Nanobody side chains against an ArnR1-like winged helix-turn-helix protein

A leucine on a loop of the target, an ArnR1-like winged helix-turn-helix domain-containing protein, offers a hydrophobic foothold among largely polar and charged neighbours. All three CDRs of the starting nanobody touch it. The structures here are models, and every effect on binding is a prediction drawn from them.

Target: MDWDKYGFVSASKYRKKVVLALQKKPKTPKEIEEEVGYHLSHVSNTLGELSDEGIVRCLTEKRSKGRVYGLTKLGEEIAQQLVK

Starting nanobody: QVQLVESGGGSVQAGGSLRLSCAASGKISDDYIYGWFRQAPGKEREGVAALLSWSGSTYYADSVKGRFTVSLDNAKNTVYLQMNSLKPEDTALYYCAADDTSRDGGSGLDDAEYWGQGTQVTVSA

Predicted complex (target, then binder):
Amino acid sequence: MDWDKYGFVSASKYRKKVVLALQKKPKTPKEIEEEVGYHLSHVSNTLGELSDEGIVRCLTEKRSKGRVYGLTKLGEEIAQQLVK
Amino acid sequence: QVQLVESGGGSVQAGGSLRLSCAASGKISDDYIYGWFRQAPGKEREGVAALLSWSGSTYYADSVKGRFTVSLDNAKNTVYLQMNSLKPEDTALYYCAADDTSRDGGSGLDDAEYWGQGTQVTVSA
Repeated sequence: MDWDKYGFVSASKYRKKVVLALQKKPKTPKEIEEEVGYHLSHVSNTLGELSDEGIVRCLTEKRSKGRVYGLTKLGEEIAQQLVK
Repeated sequence: QVQLVESGGGSVQAGGSLRLSCAASGKISDDYIYGWFRQAPGKEREGVAALLSWSGSTYYADSVKGRFTVSLDNAKNTVYLQMNSLKPEDTALYYCAADDTSRDGGSGLDDAEYWGQGTQVTVSA
């Protein structure tokens, strides 16, 4: 477990909710917005932060519309720790 | 290093089936996301399917959902793409990609570090 990255996620309610939403399956930012209720721009910014830290990955081509994100193995480990 | 070798491409009539294989060799771990991409002449490369090796979770493009199935045989380190109910629109060069999610950088699967050479799928009307 990378406890620094765990701390990064757990320190933000936005990052926690986005990580947990992706635990079930890969999702678009819009699907995440519909599940967690945060504004789409906040969801997108949060995904960017998580991606920069290696917690999520874009699974589709980089072009714009409806990019799908999934948890990395690190992201899955963090999600599992969050729910303990 | 990881090497990816695709096989199973070919010509088939509409409504037919093909199974693509992507044999992975080298340093393999459970940190990888595997993907299938395709590129038709004159079009941009598009993601077809992805598989998260640690959880078995999958993603499919809407254009192939319900017709294509991605799977992983961990014992053989081989990723498969089962393609059913093929359409002429599925004609493309199909690539396997492997993304080591432990590496630095927030890149996506479409700029993964490892790619196969591609295998041609041609679907005639």

Numbering runs sequentially along each chain, making that leucine target Leu59. Each step swaps binder residues in the parent, the best design so far.

Step 1. Y59V/R103Y replaces binder Tyr59 in CDR2, which rests on target Thr60 and Val68, and Arg103 in CDR3, which hydrogen-bonds through its backbone to target Arg57. The pair is predicted to be damaging, and no reliable complex emerges. Valine may be too short to replace the ring, though either swap could be responsible.

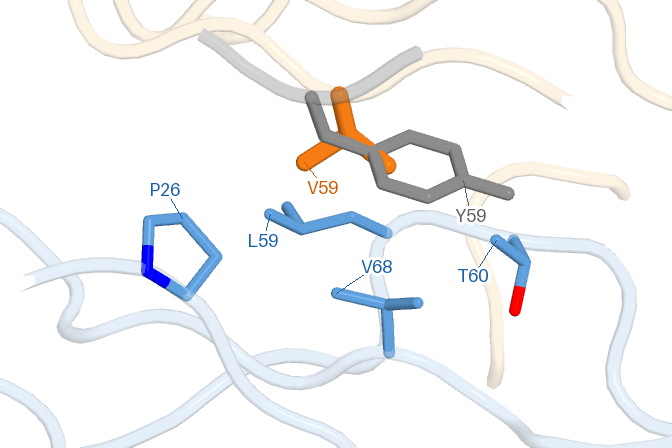
Y59V near target Pro26, Leu59, Thr60 and Val68, with the old side chain gray, the new one orange and target residues blue. The close-ups each come from a single predicted structure, whose polar contacts are dashed; the text follows the consensus of the predictions, so the two can differ.

Step 2. Y59R changes only the tyrosine lying against target Thr60 and Val68. The variant is predicted to bind far more weakly, and its placement is uncertain. This uncharged patch probably suits an aromatic face better than a flexible, charged chain.

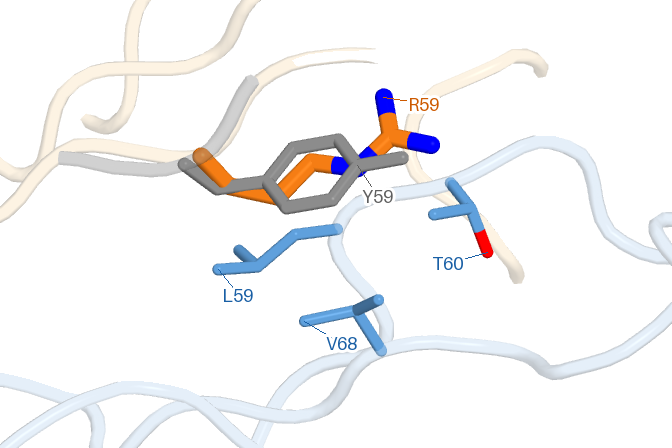
Y59R beside target Leu59, Thr60 and Val68.

Step 3. I33F/L109D alters both CDR1 Ile33, against target Arg57 and Leu59, and CDR3 Leu109, which covers Leu59 and pairs backbones with target Cys58. The result is far inferior by the score, with no dependable binding geometry. Crowding by phenylalanine or burial of aspartate could each spoil the packing around Leu59.

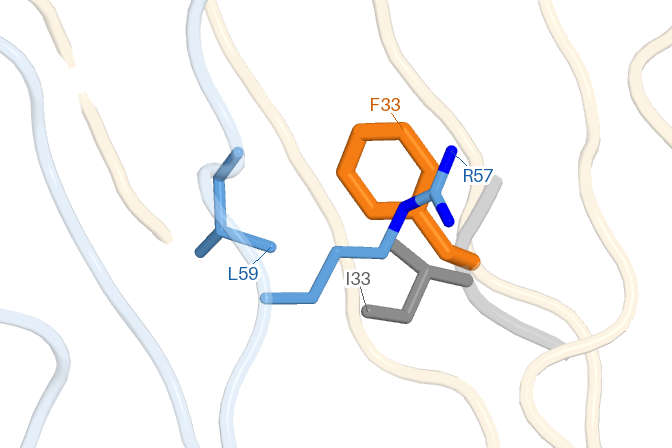
I33F beside target Arg57 and Leu59.

Step 4. W54Y/S102R exchanges CDR2 Trp54, lying on target Thr72, Lys73 and Glu76, and CDR3 Ser102, which has no lasting contact. The pair is predicted to be advantageous and becomes the parent. Tyr54 hydrogen-bonds to the target Leu71 backbone and sits against Leu71, Thr72 and Lys73, while binder Ser55 reaches target Glu76. Arg102 stays free, so the smaller ring's fit is the likelier explanation, though it is not tested alone.

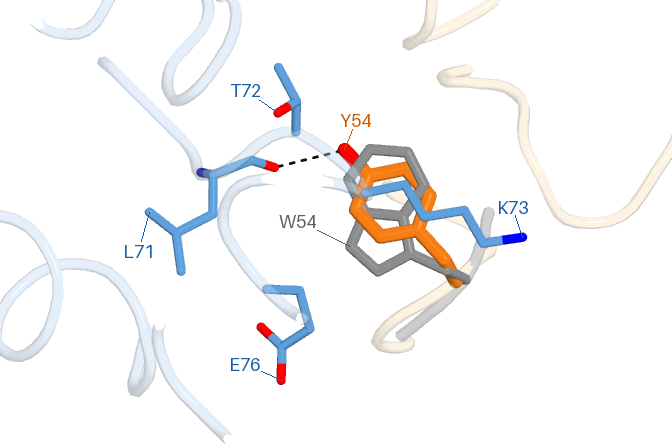
W54Y among target Leu71, Thr72, Lys73 and Glu76.

Step 5. Y54W/G106N replaces the tyrosine bonded to target Leu71 and CDR3 Gly106, whose backbone bonds to target Lys62. Together they are expected to hurt badly. Asn106 adds a hydrogen bond to target Asp52, but Trp54 lacks the Leu71 bond. The reversion may account for part of the loss, and asparagine may strain a loop shaped around glycine.

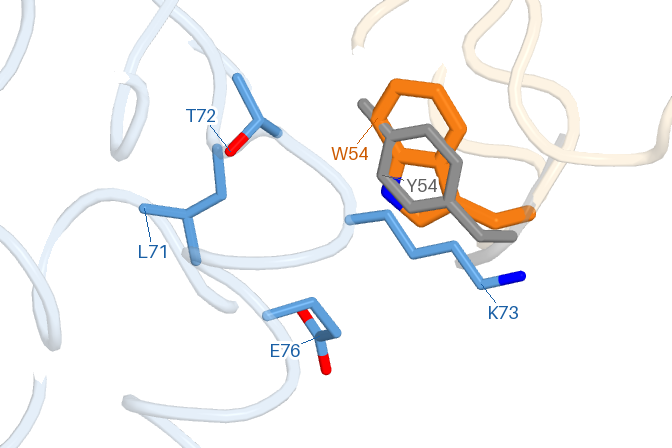
Y54W among target Leu71, Thr72, Lys73 and Glu76.

Step 6. I33K/D110N changes Ile33, against target Arg57 and Leu59, and CDR3 Asp110, which touches target Glu61 and bonds to the Lys62 backbone. Much weaker binding is predicted, without a trustworthy docked structure. Lysine would put positive charge beside Arg57, and asparagine removes negative charge near Lys62; either might be costly.

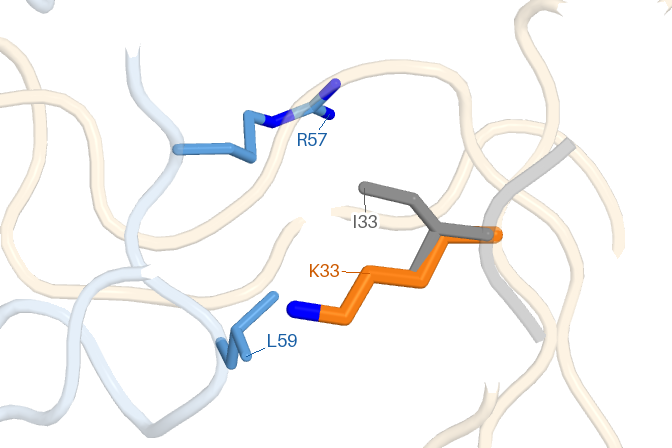
I33K overlaid on the parent's pose, with target Arg57 and Leu59.

Step 7. S107Y/G108S acts on CDR3, where Ser107 makes a backbone hydrogen bond to target Arg57 and Gly108 only grazes Arg57, Cys58 and Lys62. The variant is far superior by the score and is carried forward. Tyr107 lies on target Ser51 and Asp52, bonds to Asp52 and pairs backbones with Cys58. Ser108 nestles against Cys58 and Lys62 and bonds to the target Thr60 backbone. Together they plausibly fasten CDR3 along the strand edge.

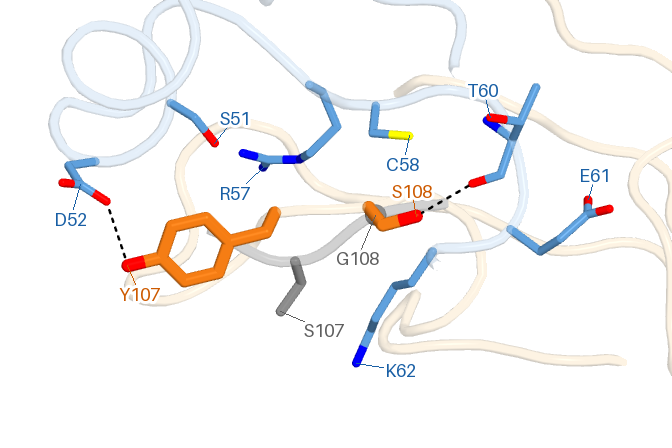
S107Y/G108S with target Ser51, Asp52, Arg57, Cys58, Thr60 and Lys62.

Step 8. D111W replaces the CDR3 aspartate salt-bridged to target Lys62. This swap is predicted to be severely damaging. Trp111 merely brushes target Arg57 and Cys58, and framework Gly47 loses its bond to target Glu61, although framework Arg45 gains a salt bridge there. The bulky ring may disturb how the nanobody sits.

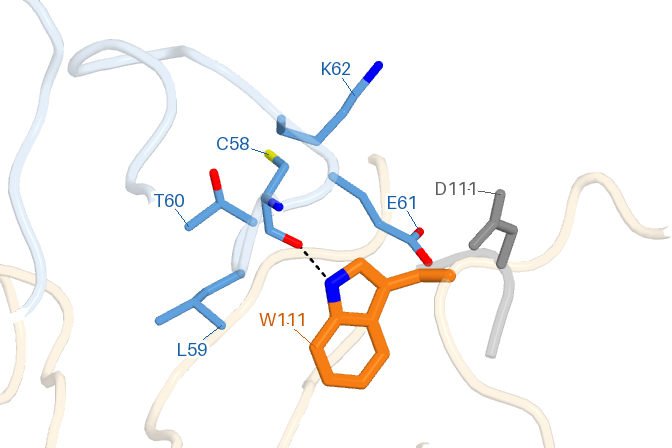
D111W along target Cys58 to Lys62.

Step 9. Y54F/Y107D changes Tyr54, here against target Lys73 and Glu76, and Tyr107, on target Ser51 and Asp52. The pair is predicted to be tolerated, with no clear gain, so the parent stays. Phe54 keeps the same packing, while Asp107 bonds to Ser51 and retains the backbone link to target Cys58. Neither the hydroxyl at 54 nor the ring at 107 appears essential.

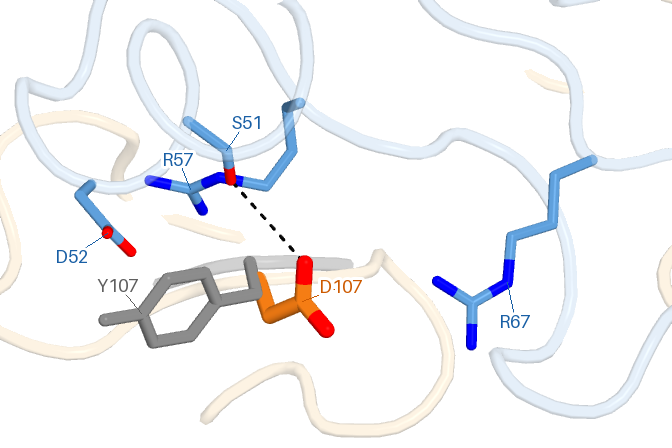
Y107D near target Ser51, Asp52, Arg57 and Arg67.

Step 10. D31Y replaces a CDR1 aspartate now in only faint contact with target Lys73. The score is about level, and the swap is not kept. Tyr31 leans on Lys73, but Tyr54 loses target Glu76 and Tyr107 loses its bond to target Asp52, perhaps cancelling any benefit.

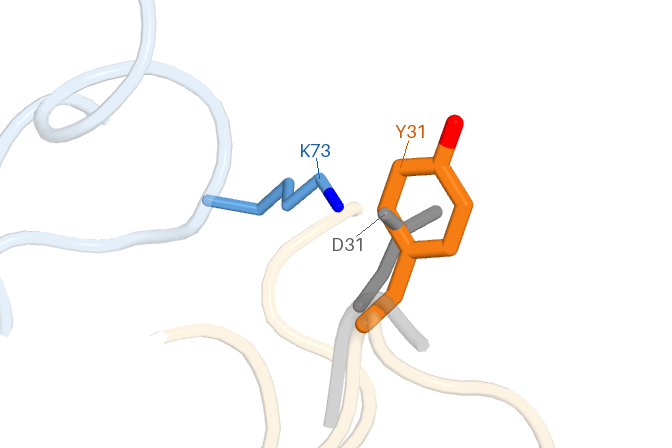
D31Y beside target Lys73.

Step 11. Y107W/D111G exchanges the tyrosine on target Ser51 and Asp52 and the aspartate paired with target Lys62. The combination is expected neither to help nor to hurt, leaving the parent in place. Trp107 makes only glancing contacts and Gly111 none that persist. The salt bridge thus looks dispensable, which points to bulk as the problem in step 8.

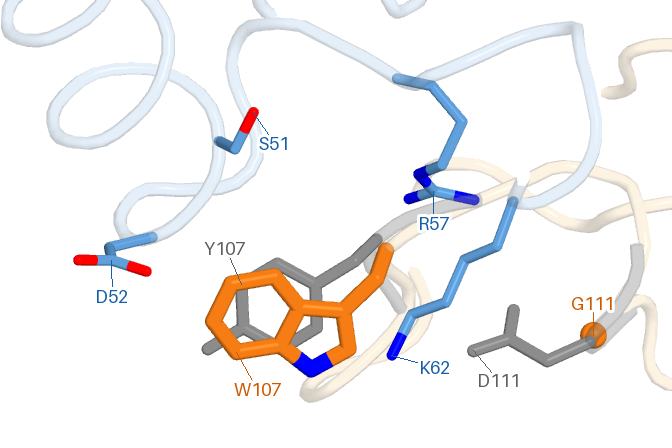
Y107W/D111G with target Ser51, Asp52, Arg57 and Lys62.

Step 12. D31S/Y54Q alters Asp31, which skims target Lys73, and Tyr54, which rests on Lys73 and target Glu76. The design is predicted to bind much more weakly. Both new residues touch Lys73, but Gln54 misses Glu76, and binder Tyr107 loses contact with target Ser51 and its bond to Asp52. Since position 31 accepts tyrosine, the missing ring at 54 is the stronger suspect.

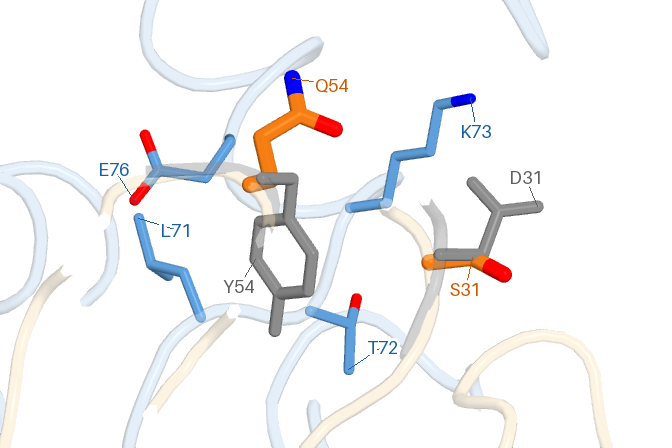
D31S/Y54Q with target Leu71, Thr72, Lys73 and Glu76.

Step 13. L109F/D110T replaces Leu109, on target Cys58 and Leu59, and Asp110, on target Glu61 and the Lys62 backbone. This pair is inferior by the score. Phe109 preserves the leucine's contacts, but Thr110 lacks the Lys62 hydrogen bond, and binder Gly106 and Tyr107 also lose bonds. Either swap may nudge CDR3 out of position.

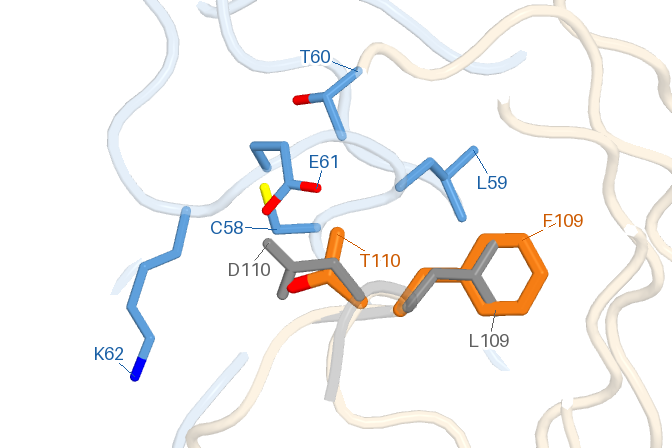
L109F/D110T along target Cys58 to Lys62.

Step 14. S57L changes a CDR2 serine that touches target Pro26. Tighter binding is predicted, and the variant becomes the parent. Leu57 spreads across target Lys24, Lys25 and Pro26, probably burying the proline ring and the nonpolar stems of the lysines better than serine can.

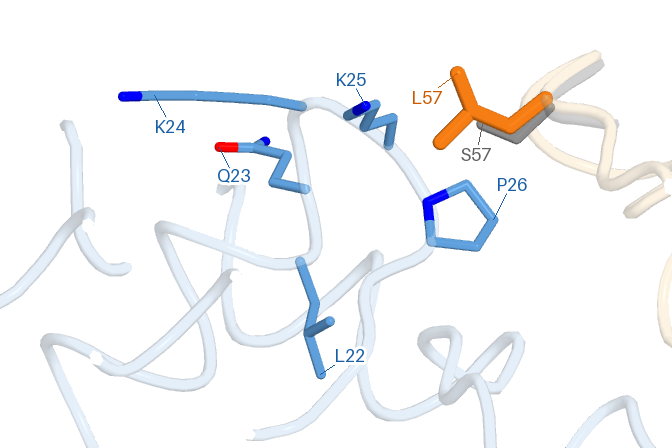
S57L beside target Leu22 to Pro26.

Step 15. L57Y/D110N replaces that leucine, on target Lys24 to Pro26, and Asp110, against target Glu61. The swaps are expected to hurt greatly. Tyr57 keeps the packing and adds hydrogen bonds to target Glu76 and the Gln23 backbone. However, Asn110 disengages, binder Ala50 leaves target Leu59, and binder Tyr59 leaves Pro26. The larger ring may displace CDR2, but D110N, shared with step 6, could equally be the cause.

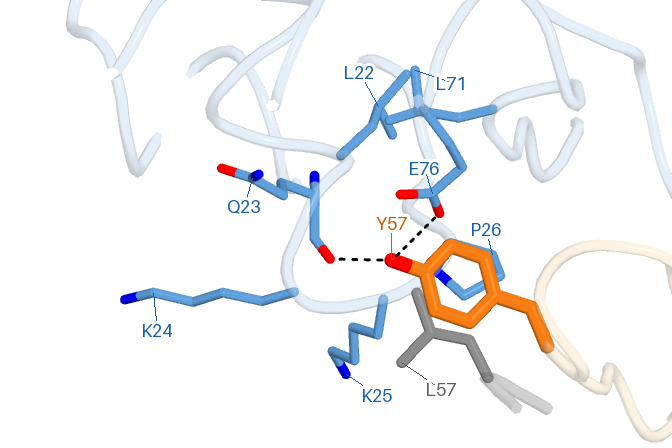
L57Y with target Leu22 to Pro26, Leu71 and Glu76.

Step 16. L52W/Y107L changes CDR2 Leu52, against target Leu59, and Tyr107, on target Ser51, Asp52 and Cys58. The predicted damage is large, and the models settle on no convincing complex. Position 107 accepts varied side chains, so tryptophan crowding Leu59 is the likelier cause.

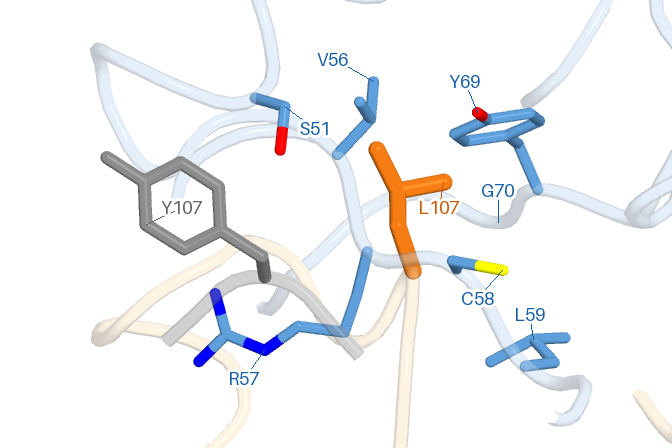
Y107L overlaid on the parent's pose, with target Ser51, Val56 to Leu59, Tyr69 and Gly70.

Step 17. Y107S restores serine where tyrosine covers target Ser51 and Asp52 and pairs backbones with Cys58. The swap is predicted to be tolerated, without improvement, and the parent stands. Ser107 gives up the packing but keeps the backbone bond. This suggests that the gain in step 7 owes more to Ser108 than to the ring.

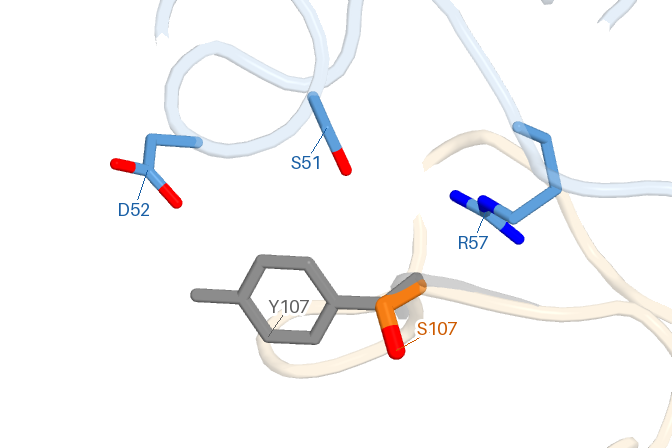
Y107S near target Ser51, Asp52 and Arg57.

The best design comes from step 14 and carries W54Y/S57L/S102R/S107Y/G108S. It is far superior to the start by the score, and its interface is modelled with confidence.

Final nanobody: QVQLVESGGGSVQAGGSLRLSCAASGKISDDYIYGWFRQAPGKEREGVAALLSYSGLTYYADSVKGRFTVSLDNAKNTVYLQMNSLKPEDTALYYCAADDTRRDGGYSLDDAEYWGQGTQVTVSA

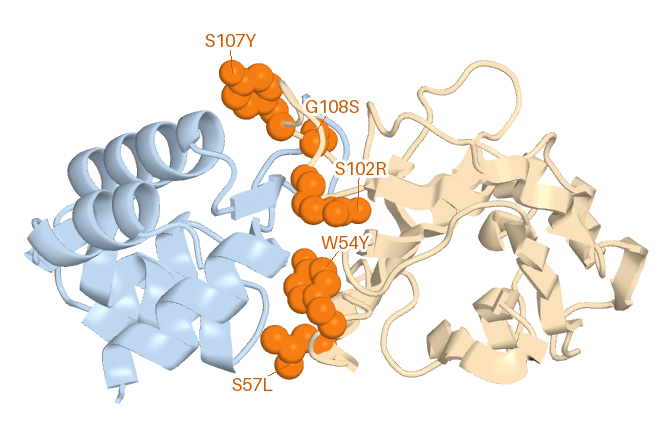
The final complex, with the target pale blue, the binder pale orange and side chains that differ from the start as orange spheres.

The predictions favor an aliphatic cluster around target Leu59, formed by binder Ile33, Ala50, Leu52 and Leu109, with Tyr59 covering target Thr60 and Val68. They also favor tyrosine or phenylalanine at binder position 54 against target Lys73 and Glu76, and leucine at 57 over target Lys24 to Pro26. CDR3 does best with backbone bonds to target Cys58 and a serine at 108 reaching the Thr60 backbone, while positions 31 and 107 allow some variety. Binder Asp30 and Asp99 complement target Lys73 and Arg57 in the final model, though neither is varied.

The clearest things to avoid are arginine at binder position 59 and tryptophan at 111. Paired swaps also argue, less directly, against charge or added bulk around target Leu59, against losing the ring at 54 and against replacing Asp110. Extra hydrogen bonds alone do not ensure a predicted gain, especially when existing packing is lost.